# Designing a minibinder against a UspA-family universal stress protein

The target is a nucleotide-binding universal stress protein of the UspA family, from Alphaproteobacteria. Its binding site is an exposed strand flanked by helices, where a 93-residue minibinder pairs through its own fourth strand.

Target sequence: MYHDILVALDLEDPSDVSHTLPAAIHQTQASGARLHAMTVLPSFGMSIVGQYFPPGYEKDLADKVMRQLKDSVRPHLPEGLDVHFAVGEGNVYEAVLTVARRTNADLIVIGAHRPELKDYLLGPNAARVVRHADTSVLVVRPDE

Starting binder sequence: SDGRRRYTYRYRYVSPDGKTKIDMRIDITVNNDPRRVKMVMRFHVRFQDADGNRFLFHYNFNPPLPPGQRRFTEADVRRAFEDNFRFVLRHLQ

Here is the predicted structure of the unmutated complex.
Amino acid sequence: MYHDILVALDLEDPSDVSHTLPAAIHQTQASGARLHAMTVLPSFGMSIVGQYFPPGYEKDLADKVMRQLKDSVRPHLPEGLDVHFAVGEGNVYEAVLTVARRTNADLIVIGAHRPELKDYLLGPNAARVVRHADTSVLVVRPDE
Amino acid sequence: SDGRRRYTYRYRYVSPDGKTKIDMRIDITVNNDPRRVKMVMRFHVRFQDADGNRFLFHYNFNPPLPPGQRRFTEADVRRAFEDNFRFVLRHLQ
């Protein structure tokens, strides 16, 4: 029985909304858990203001991505479910692991994100999450 | 009266070595209108870990009305705040 479930979503990959997120919601309902949904903002040229995120940071790319995350997740949520959101910056698998630790997640749900090449069973981020996670990991594969 | 109350708190922390940073805004809304009794707690957290990675967390808690009660008391609000505040901070520090 899980207590805090973290789903990591690539908002540019439709299979995460269509398959990964529903799988996480199913596990959350089955366990009576809290759901944490996250995405990662690539660390590419974000401006450094040089201090603690000042007032007005909503103009920031991170705030826009947080809104996108909420808009992608909320239509799928059952009523009354406690849901928390996170946006990490930088390396994808490290951000997922950090958020899992900082939210006390005991299950991580991620998409397989397999490359077109059939030699790989998992995409590189999913493989690294599985290798390094301190928790159970559910890797979701689309049926198609 | 409208039966609605709002509480706003700010919490800031920087570790002694300056590497871990937390900036948290907490907004609590309590509606004790008998037909719409509800408490909502929103925590908006900006977190920087010791490696310099930055994270934004948005928590939304909806503490239930205690069984047999028709409204939230001040003690209920304090208890819910303390519980959720500890939950959020326990895993950031």
């Amino acid at each position: 029985m899980y207590h805090d479930i973290l789903v990591a979503l690539d908002l540019e990959d439709p299979s995460d909304v269509s398959h990964t997120l529903p799988a996480a919601i199913h596990q959350t309902q089955a366990s009576g858990a809290r759901l944490h949904a996250m995405t990662v903002l690539p660390s590419f040229g974000m401006s450094i203001v040089g201090q603690y995120f000042p007032p007005g940071y909503e103009k920031d790319l991170a705030d826009k991505v947080m809104r996108q995350l909420k808009d992608s997740v909320r239509p799928h949520l059952p009523e009354g479910l406690d849901v928390h959101f996170a946006v990490g910056e930088g390396n994808v698998y490290e951000a997922v692991l950090t958020v899992a630790r900082r939210t006390n997640a005991d299950l991580i749900v991620i998409g397989a994100h397999r490359p077109e090449l059939k030699d790989y069973l998992l995409g590189p981020n999913a493989a690294r999450v599985v290798r390094h996670a301190d928790t159970s990991v559910l890797v979701v594969r689309p049926d198609e | 009266s409208d039966g609605r109350r709002r509480y706003t708190y700010r919490y800031r922390y920087v570790s002694p070595d300056g590497k871990t940073k937390i900036d948290m805004r907490i907004d609590i809304t309590v509606n004790n209108d008998p037909r719409r009794v509800k408490m909502v707690m929103r925590f908006h957290v900006r977190f920087q870990d010791a490696d310099g990675n930055r994270f934004l967390f948005h928590y939304n808690f909806n503490p239930p009305l205690p069984p047999g009660q028709r409204r939230f008391t001040e003690a209920d609000v304090r208890r819910a705040f303390e519980d959720n505040f500890r939950f959020v901070l326990r895993h950031l520090q």

Every structure here is predicted, and every binding outcome is inferred from those structures rather than measured. Each variant makes one substitution in the binder and is compared with the baseline, the best design so far.

## His58 to Glu

Binder His58, on strand 4, touches target Met66, hydrogen-bonds to Lys70 and pairs backbones with Phe85. Does glutamate suit this spot?

The substitution is predicted to impair binding severely. Glu58 keeps the backbone pairing and forms salt bridges with target Lys70 and Arg74, but loses Met66, while binder Phe55, Phe57 and His91 each lose some packing. Those losses may outweigh the new charge pairs.

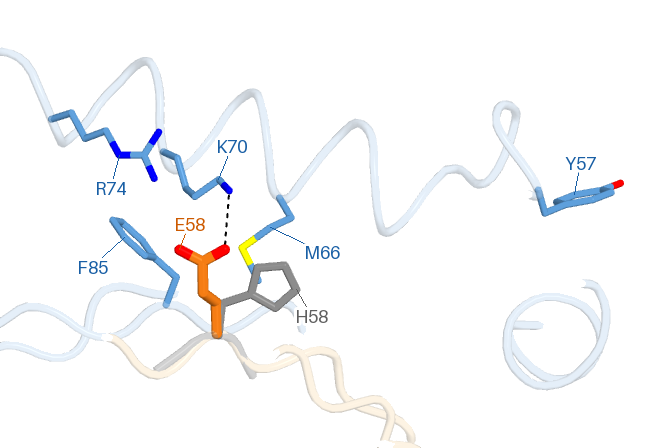
Binder His58 (gray) to Glu (orange), with target residues including Met66, Lys70 and Arg74 in blue. Throughout, dashed lines are the polar contacts of just the one model drawn; only those that persist from model to model count as bonds in the text.

## Lys21 to Phe

Binder Lys21, on strand 2, makes no lasting contact with the target. What does phenylalanine do here?

It is computed to be strongly unfavorable. Phe21 finds no steady partner either, and binder Phe57 loses contact with target Thr103. The contacts do not explain so large an effect.

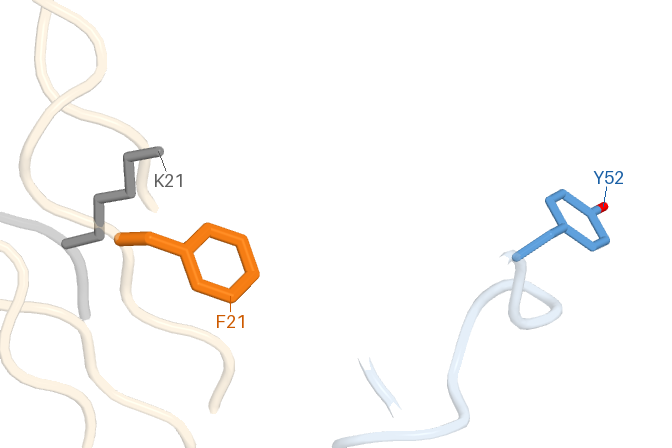
Binder Lys21 to Phe, with target Tyr52.

## Phe47 to Leu

On strand 3, binder Phe47 rests against target Arg102. How does leucine compare?

Predicted binding is about the same, so Phe47 stays. Leu47 still touches Arg102, as binder Phe57 now does, suggesting that this contact needs no aromatic ring at position 47.

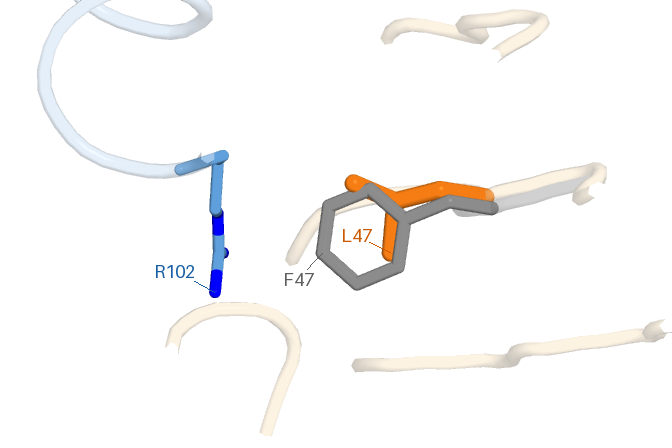
Binder Phe47 to Leu, with target Arg102.

## Phe87 to Tyr

Phe87, on the binder's helix, lies against target Arg34. What comes of adding a hydroxyl?

The substitution is expected to help, and Tyr87 enters the baseline. The ring keeps its contact and gains hydrogen bonds to target Asp4 and His36, probably making a better match for this polar patch.

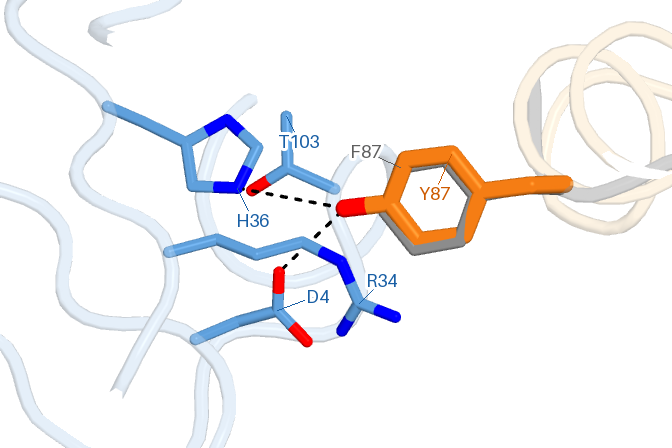
Binder Phe87 to Tyr, with target Asp4, Arg34 and His36.

## His91 to Glu

Further along the binder's helix, His91 touches target Arg102 and Asn104 and has a backbone hydrogen bond with Arg102. How does an acid fare here?

Glutamate is expected to hurt badly. Glu91 touches only target Thr103, and the hydrogen bond is gone, although binder Gln93 gains one to Arg102. Several strand 4 contacts also disappear. With no salt bridge forming, the new charge may go uncompensated.

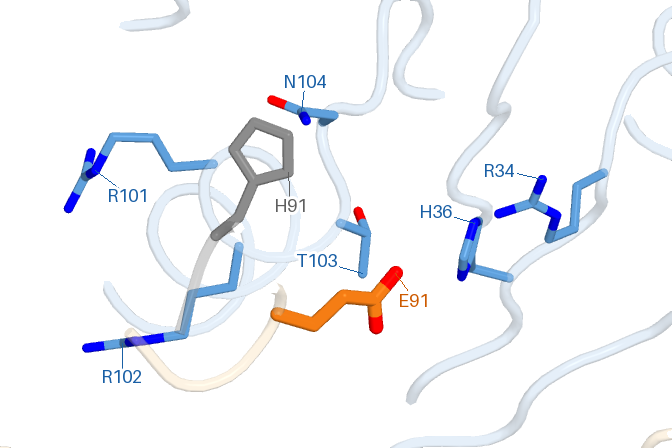
Binder His91 to Glu, with target Arg102, Thr103 and Asn104.

## Phe57 to Tyr

Binder Phe57, on strand 4, nestles against target Ala86, Val99 and Thr103. What does a hydroxyl do on this ring?

It is predicted to impair binding. Tyr57 hydrogen-bonds to target Arg102 but leaves Val99 and Thr103, while binder Tyr87 and His91 lose their hydrogen bonds to the target. Accommodating the longer side chain may disturb the binder's helix.

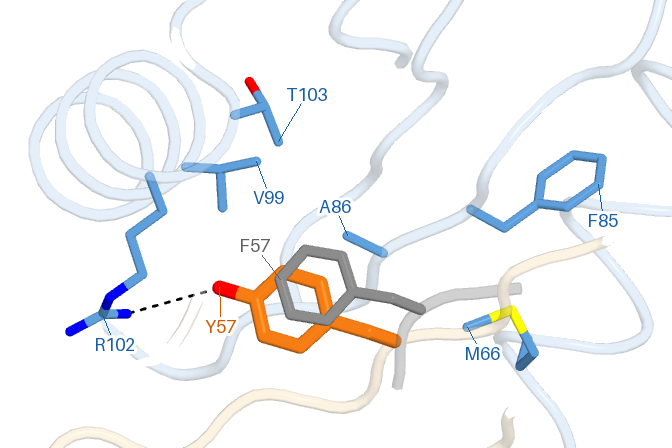
Binder Phe57 to Tyr, with target Ala86, Val99, Arg102 and Thr103.

## Phe57 to Glu

What if binder Phe57, with its contacts to target Ala86, Val99 and Thr103, becomes glutamate instead?

This is computed to be favorable, and Glu57 is carried forward. It keeps Ala86, hydrogen-bonds to target His84 and forms a salt bridge with Arg102. The binder shifts, its Tyr59 gaining a hydrogen bond to target His84 and its Asn60 pairing backbones with target Val83. These polar bonds plausibly more than repay the lost hydrophobic packing.

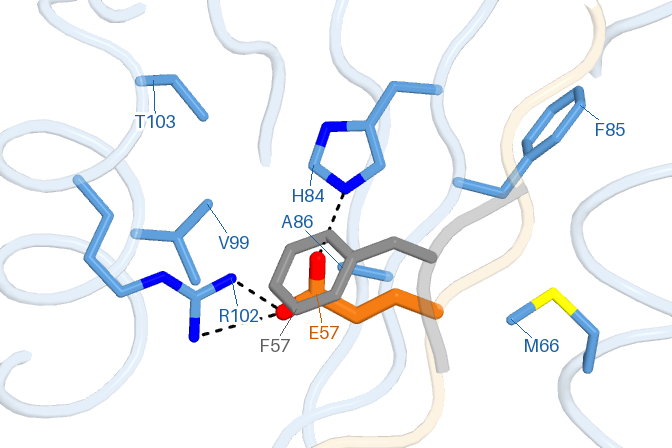
Binder Phe57 to Glu, with target His84, Ala86 and Arg102.

## Arg54 to Glu

Binder Arg54, on strand 4, touches target Phe44 and holds Glu89 through both backbone pairing and a salt bridge. What follows from reversing its charge?

The reversal is expected to hurt. Backbone pairing survives, but the Phe44 contact and salt bridge go. Glu54 sits close to target Glu89, so repulsion is the likely cause.

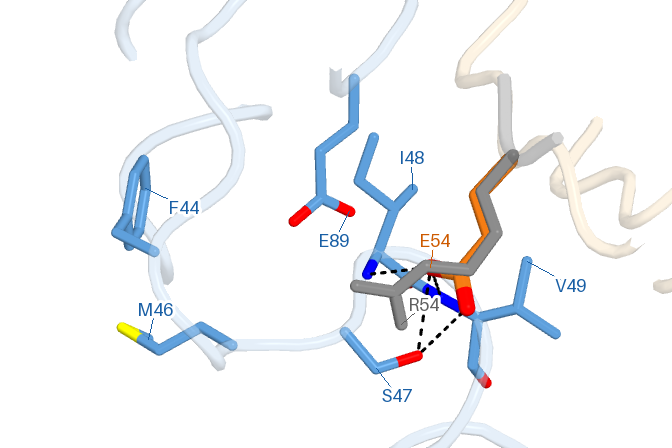
Binder Arg54 to Glu, with target Phe44 and Glu89.

## Glu57 to Ala

Binder Glu57 engages target His84, Ala86 and Arg102. What happens when it is trimmed to alanine?

Trimming is predicted to impair binding. Ala57 only grazes target Met66, Phe85 and Ala86, and the binder shifts again. This suggests that glutamate contributes through its own interactions, beyond simply replacing a bulky ring.

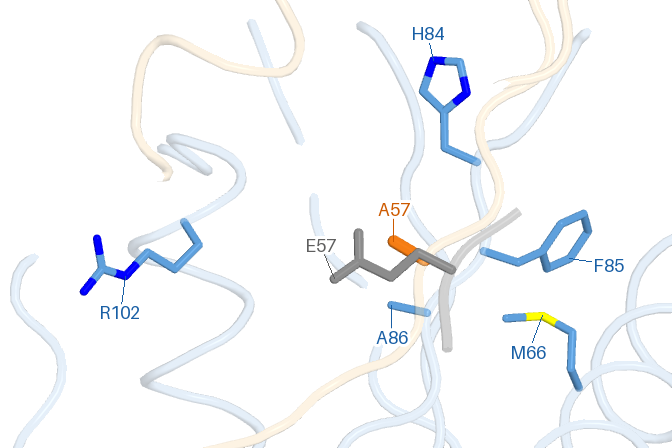
Binder Glu57 to Ala, with target His84, Ala86 and Arg102.

## Arg54 to Lys

Binder Arg54 meets target Phe44 and pairs its charge with Glu89. Does the choice of positive residue matter?

Lysine is computed to be roughly neutral, and Arg54 stays. Lys54 lies against target Glu89 and keeps the backbone pairing, without the salt bridge or the Phe44 contact. Avoiding repulsion seems to matter more here than making the bridge.

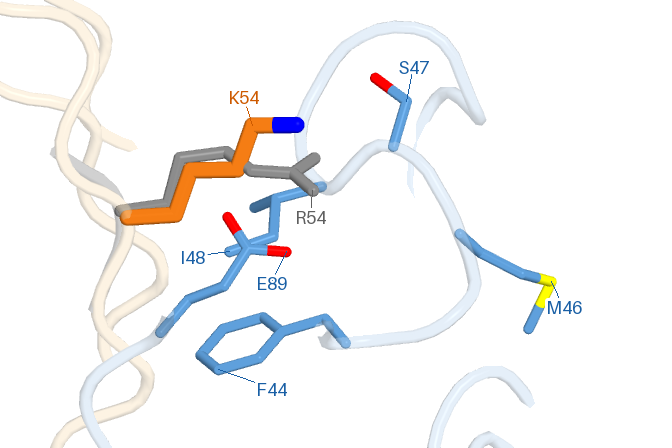
Binder Arg54 to Lys, with target Phe44 and Glu89.

## His91 to Asn

Binder His91 now touches target Arg102 and Thr103, still with its backbone hydrogen bond to Arg102. How does a small neutral amide do?

Asparagine is predicted to improve binding and joins the baseline. Asn91 keeps the hydrogen bond and the Thr103 contact but no longer packs against Arg102, and binder Arg54 leaves target Phe44. Keeping that bond may distinguish asparagine from glutamate, but no new contact explains its advantage over histidine.

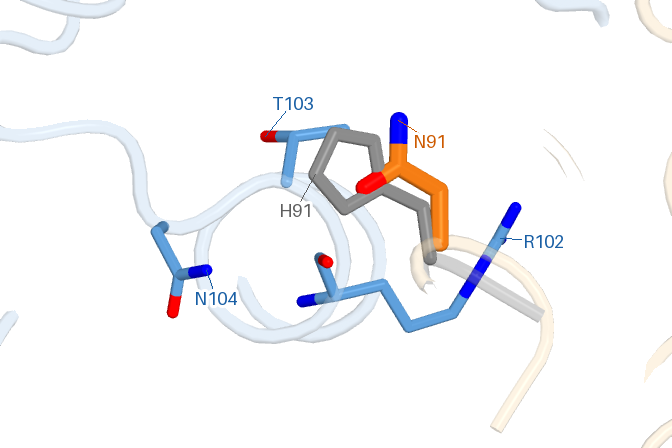
Binder His91 to Asn, with target Arg102, Thr103 and Asn104.

## Asn62 to Glu

In the loop after strand 4, binder Asn62 hydrogen-bonds to target Asp82 and the backbone of Gly80. What does glutamate bring?

The substitution is computed to be unfavorable. Only a backbone hydrogen bond to target Asp82 remains. Asparagine's amide can donate hydrogen bonds and a carboxylate cannot, which probably matters among these oxygen acceptors.

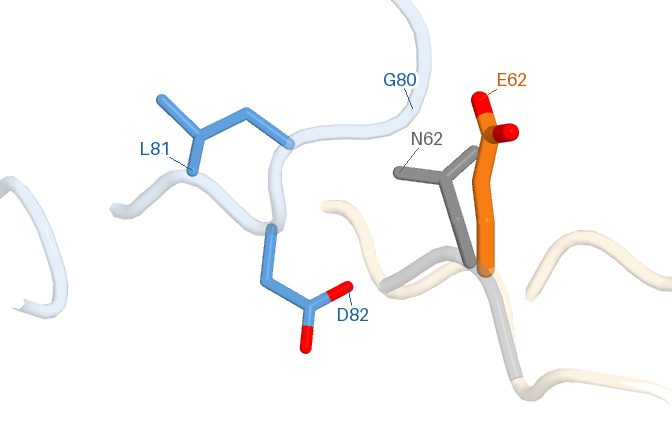
Binder Asn62 to Glu, with target Gly80, Leu81 and Asp82.

## Arg54 to Lys alongside Asn91

In the present baseline, binder Arg54 contacts only target Glu89, through its backbone and a salt bridge. How does lysine fare in this setting?

It is expected to make little difference, so arginine remains. Lys54 keeps the backbone pairing and touches target Phe44, Ile48 and Glu89, which may offset the missing salt bridge.

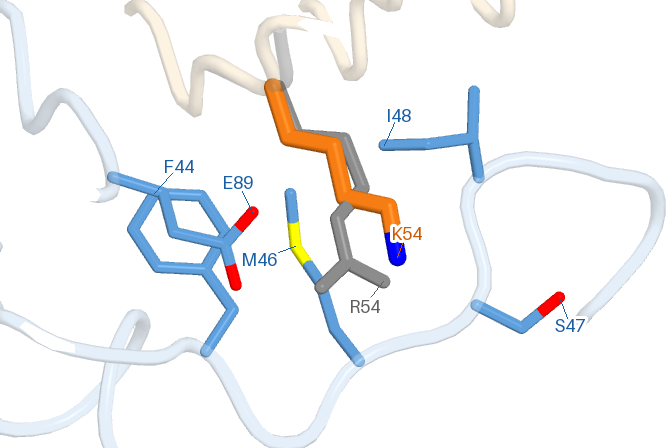
Binder Arg54 to Lys, with target Phe44, Ile48 and Glu89.

## Arg46 to Met

Binder Arg46, on strand 3, forms salt bridges with target Asp60 and Asp63. What if uncharged methionine takes its place?

Predicted binding hardly changes, and the baseline keeps Arg46. The methionine gives up both bridges and leans on target Lys59. The bridges may be worth little overall, as is common where water competes for charged groups.

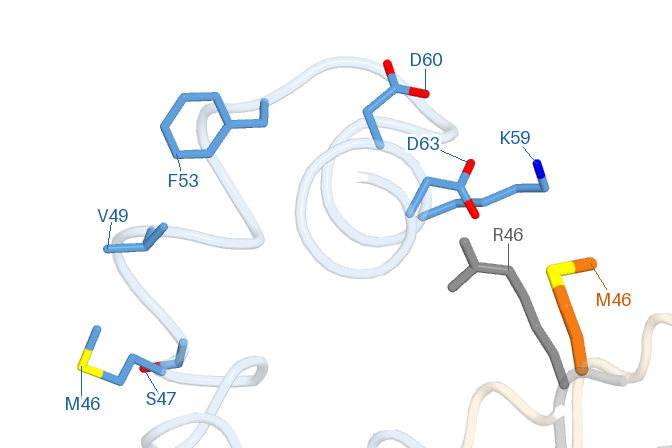
Binder Arg46 to Met, with target Lys59, Asp60 and Asp63.

## His58 to Glu alongside Glu57, Tyr87 and Asn91

Binder His58 still contacts target Met66, Lys70 and Phe85. What does glutamate do in the present baseline?

This time it is computed to be about neutral, and His58 stays. Glu58 again bridges to target Lys70 and Arg74, but now keeps Met66, with no contacts lost elsewhere. That preserved packing may be why the earlier large penalty disappears.

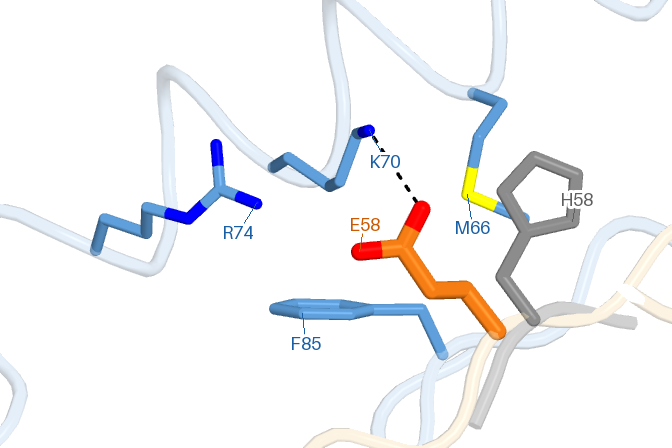
Binder His58 to Glu, with target Met66, Lys70, Arg74 and Phe85.

## Leu56 to Ile

Binder Leu56, on strand 4, pairs backbones with target Val87 and touches Ala62, Asp63 and Met66. Does moving the side chain's branch matter?

Isoleucine is predicted to leave binding much as it is, and Leu56 is kept. Ile56 retains the pairing and Ala62 while exchanging target Asp63 and Met66 for Ile48, apparently an even trade.

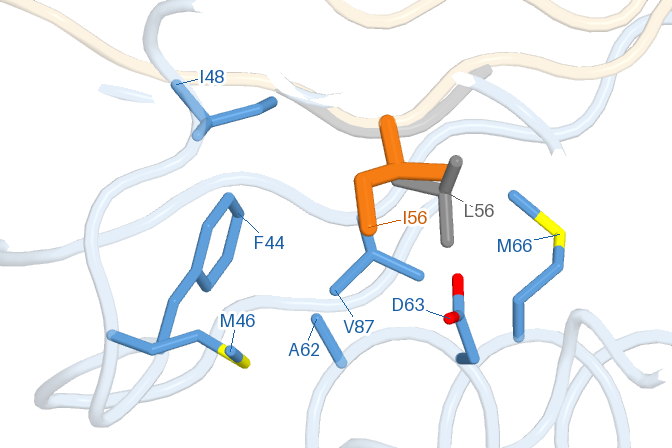
Binder Leu56 to Ile, with target Ile48, Ala62, Met66 and Val87.

## Phe55 to Leu

Binder Phe55, on strand 4, sits against target Gly88, Thr98 and Val99. How does a smaller hydrophobic side chain do?

Leucine is expected to hurt greatly. It reaches only Gly88, and binder Arg54 loses its backbone pairing with target Glu89. The ring probably spans the gap between the target's strand and helix, steadying the neighboring pairing.

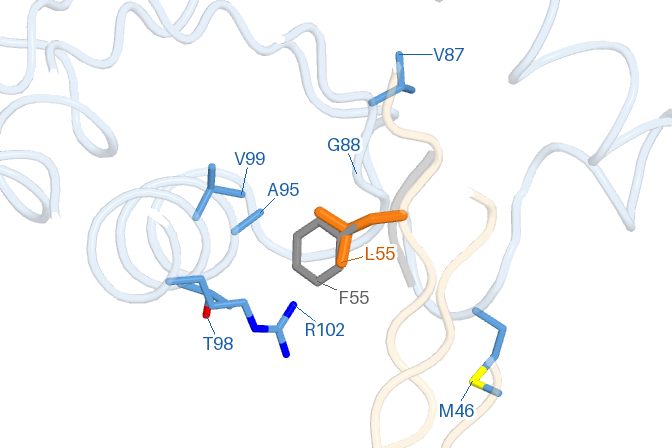
Binder Phe55 to Leu, with target Gly88, Thr98 and Val99.

## His58 to Lys

Binder His58 touches target Met66 and hydrogen-bonds to Lys70. What is the effect of a positive charge here?

Lysine is predicted to impair binding. Packing and backbone pairing persist, but the hydrogen bond to target Lys70 gives way to two nearby positive charges, which likely repel.

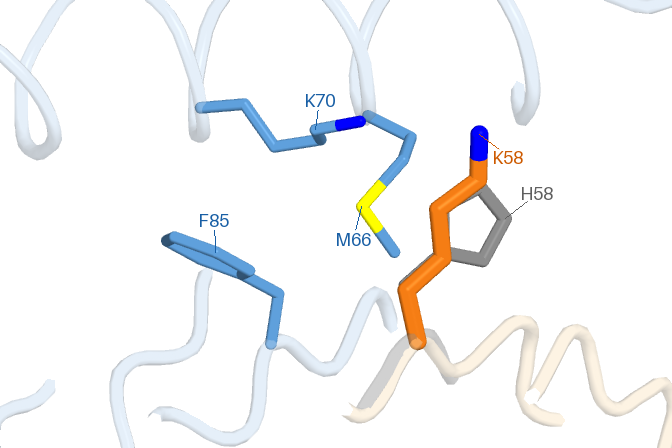
Binder His58 to Lys, with target Met66, Lys70 and Phe85.

## The resulting design

The best design carries Phe57 to Glu, Phe87 to Tyr and His91 to Asn. Together they are predicted to improve binding greatly over the start, and the interface is modelled with confidence.

Final binder sequence: SDGRRRYTYRYRYVSPDGKTKIDMRIDITVNNDPRRVKMVMRFHVRFQDADGNRFLEHYNFNPPLPPGQRRFTEADVRRAFEDNFRYVLRNLQ

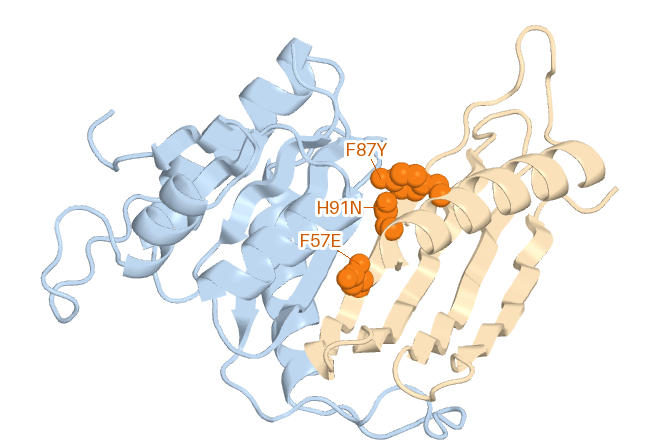
The final complex, with the target pale blue, the binder pale orange and the substituted side chains as orange spheres.

## What this target wants from a binder

The predictions favor an interface built on strand pairing, with binder positions 54, 56, 58 and 60 bonded to the backbones of target Glu89, Val87, Phe85 and Val83. Along that strand they favor phenylalanine at 55, reaching target Thr98 and Val99, and glutamate at 57, engaging target His84 and Arg102. Histidine suits 58, while asparagine at 62 supplies hydrogen-bond donors to the target's loop.

On the binder's helix, the predictions prefer asparagine at 91 and tyrosine at 87. Tyr87 still touches target Arg34 in the final model, although its earlier hydrogen bonds are absent. There is latitude elsewhere in the binder: phenylalanine or leucine at 47, leucine or isoleucine at 56, arginine or lysine at 54, and arginine or methionine at 46.

The predictions disfavor glutamate at binder positions 54, 62 and 91, leucine at 55, tyrosine or alanine at 57, lysine at 58 and, for unclear reasons, phenylalanine at 21. Glutamate at 58 ranges from very costly to neutral depending on the baseline, so a new salt bridge is best judged together with the packing around it.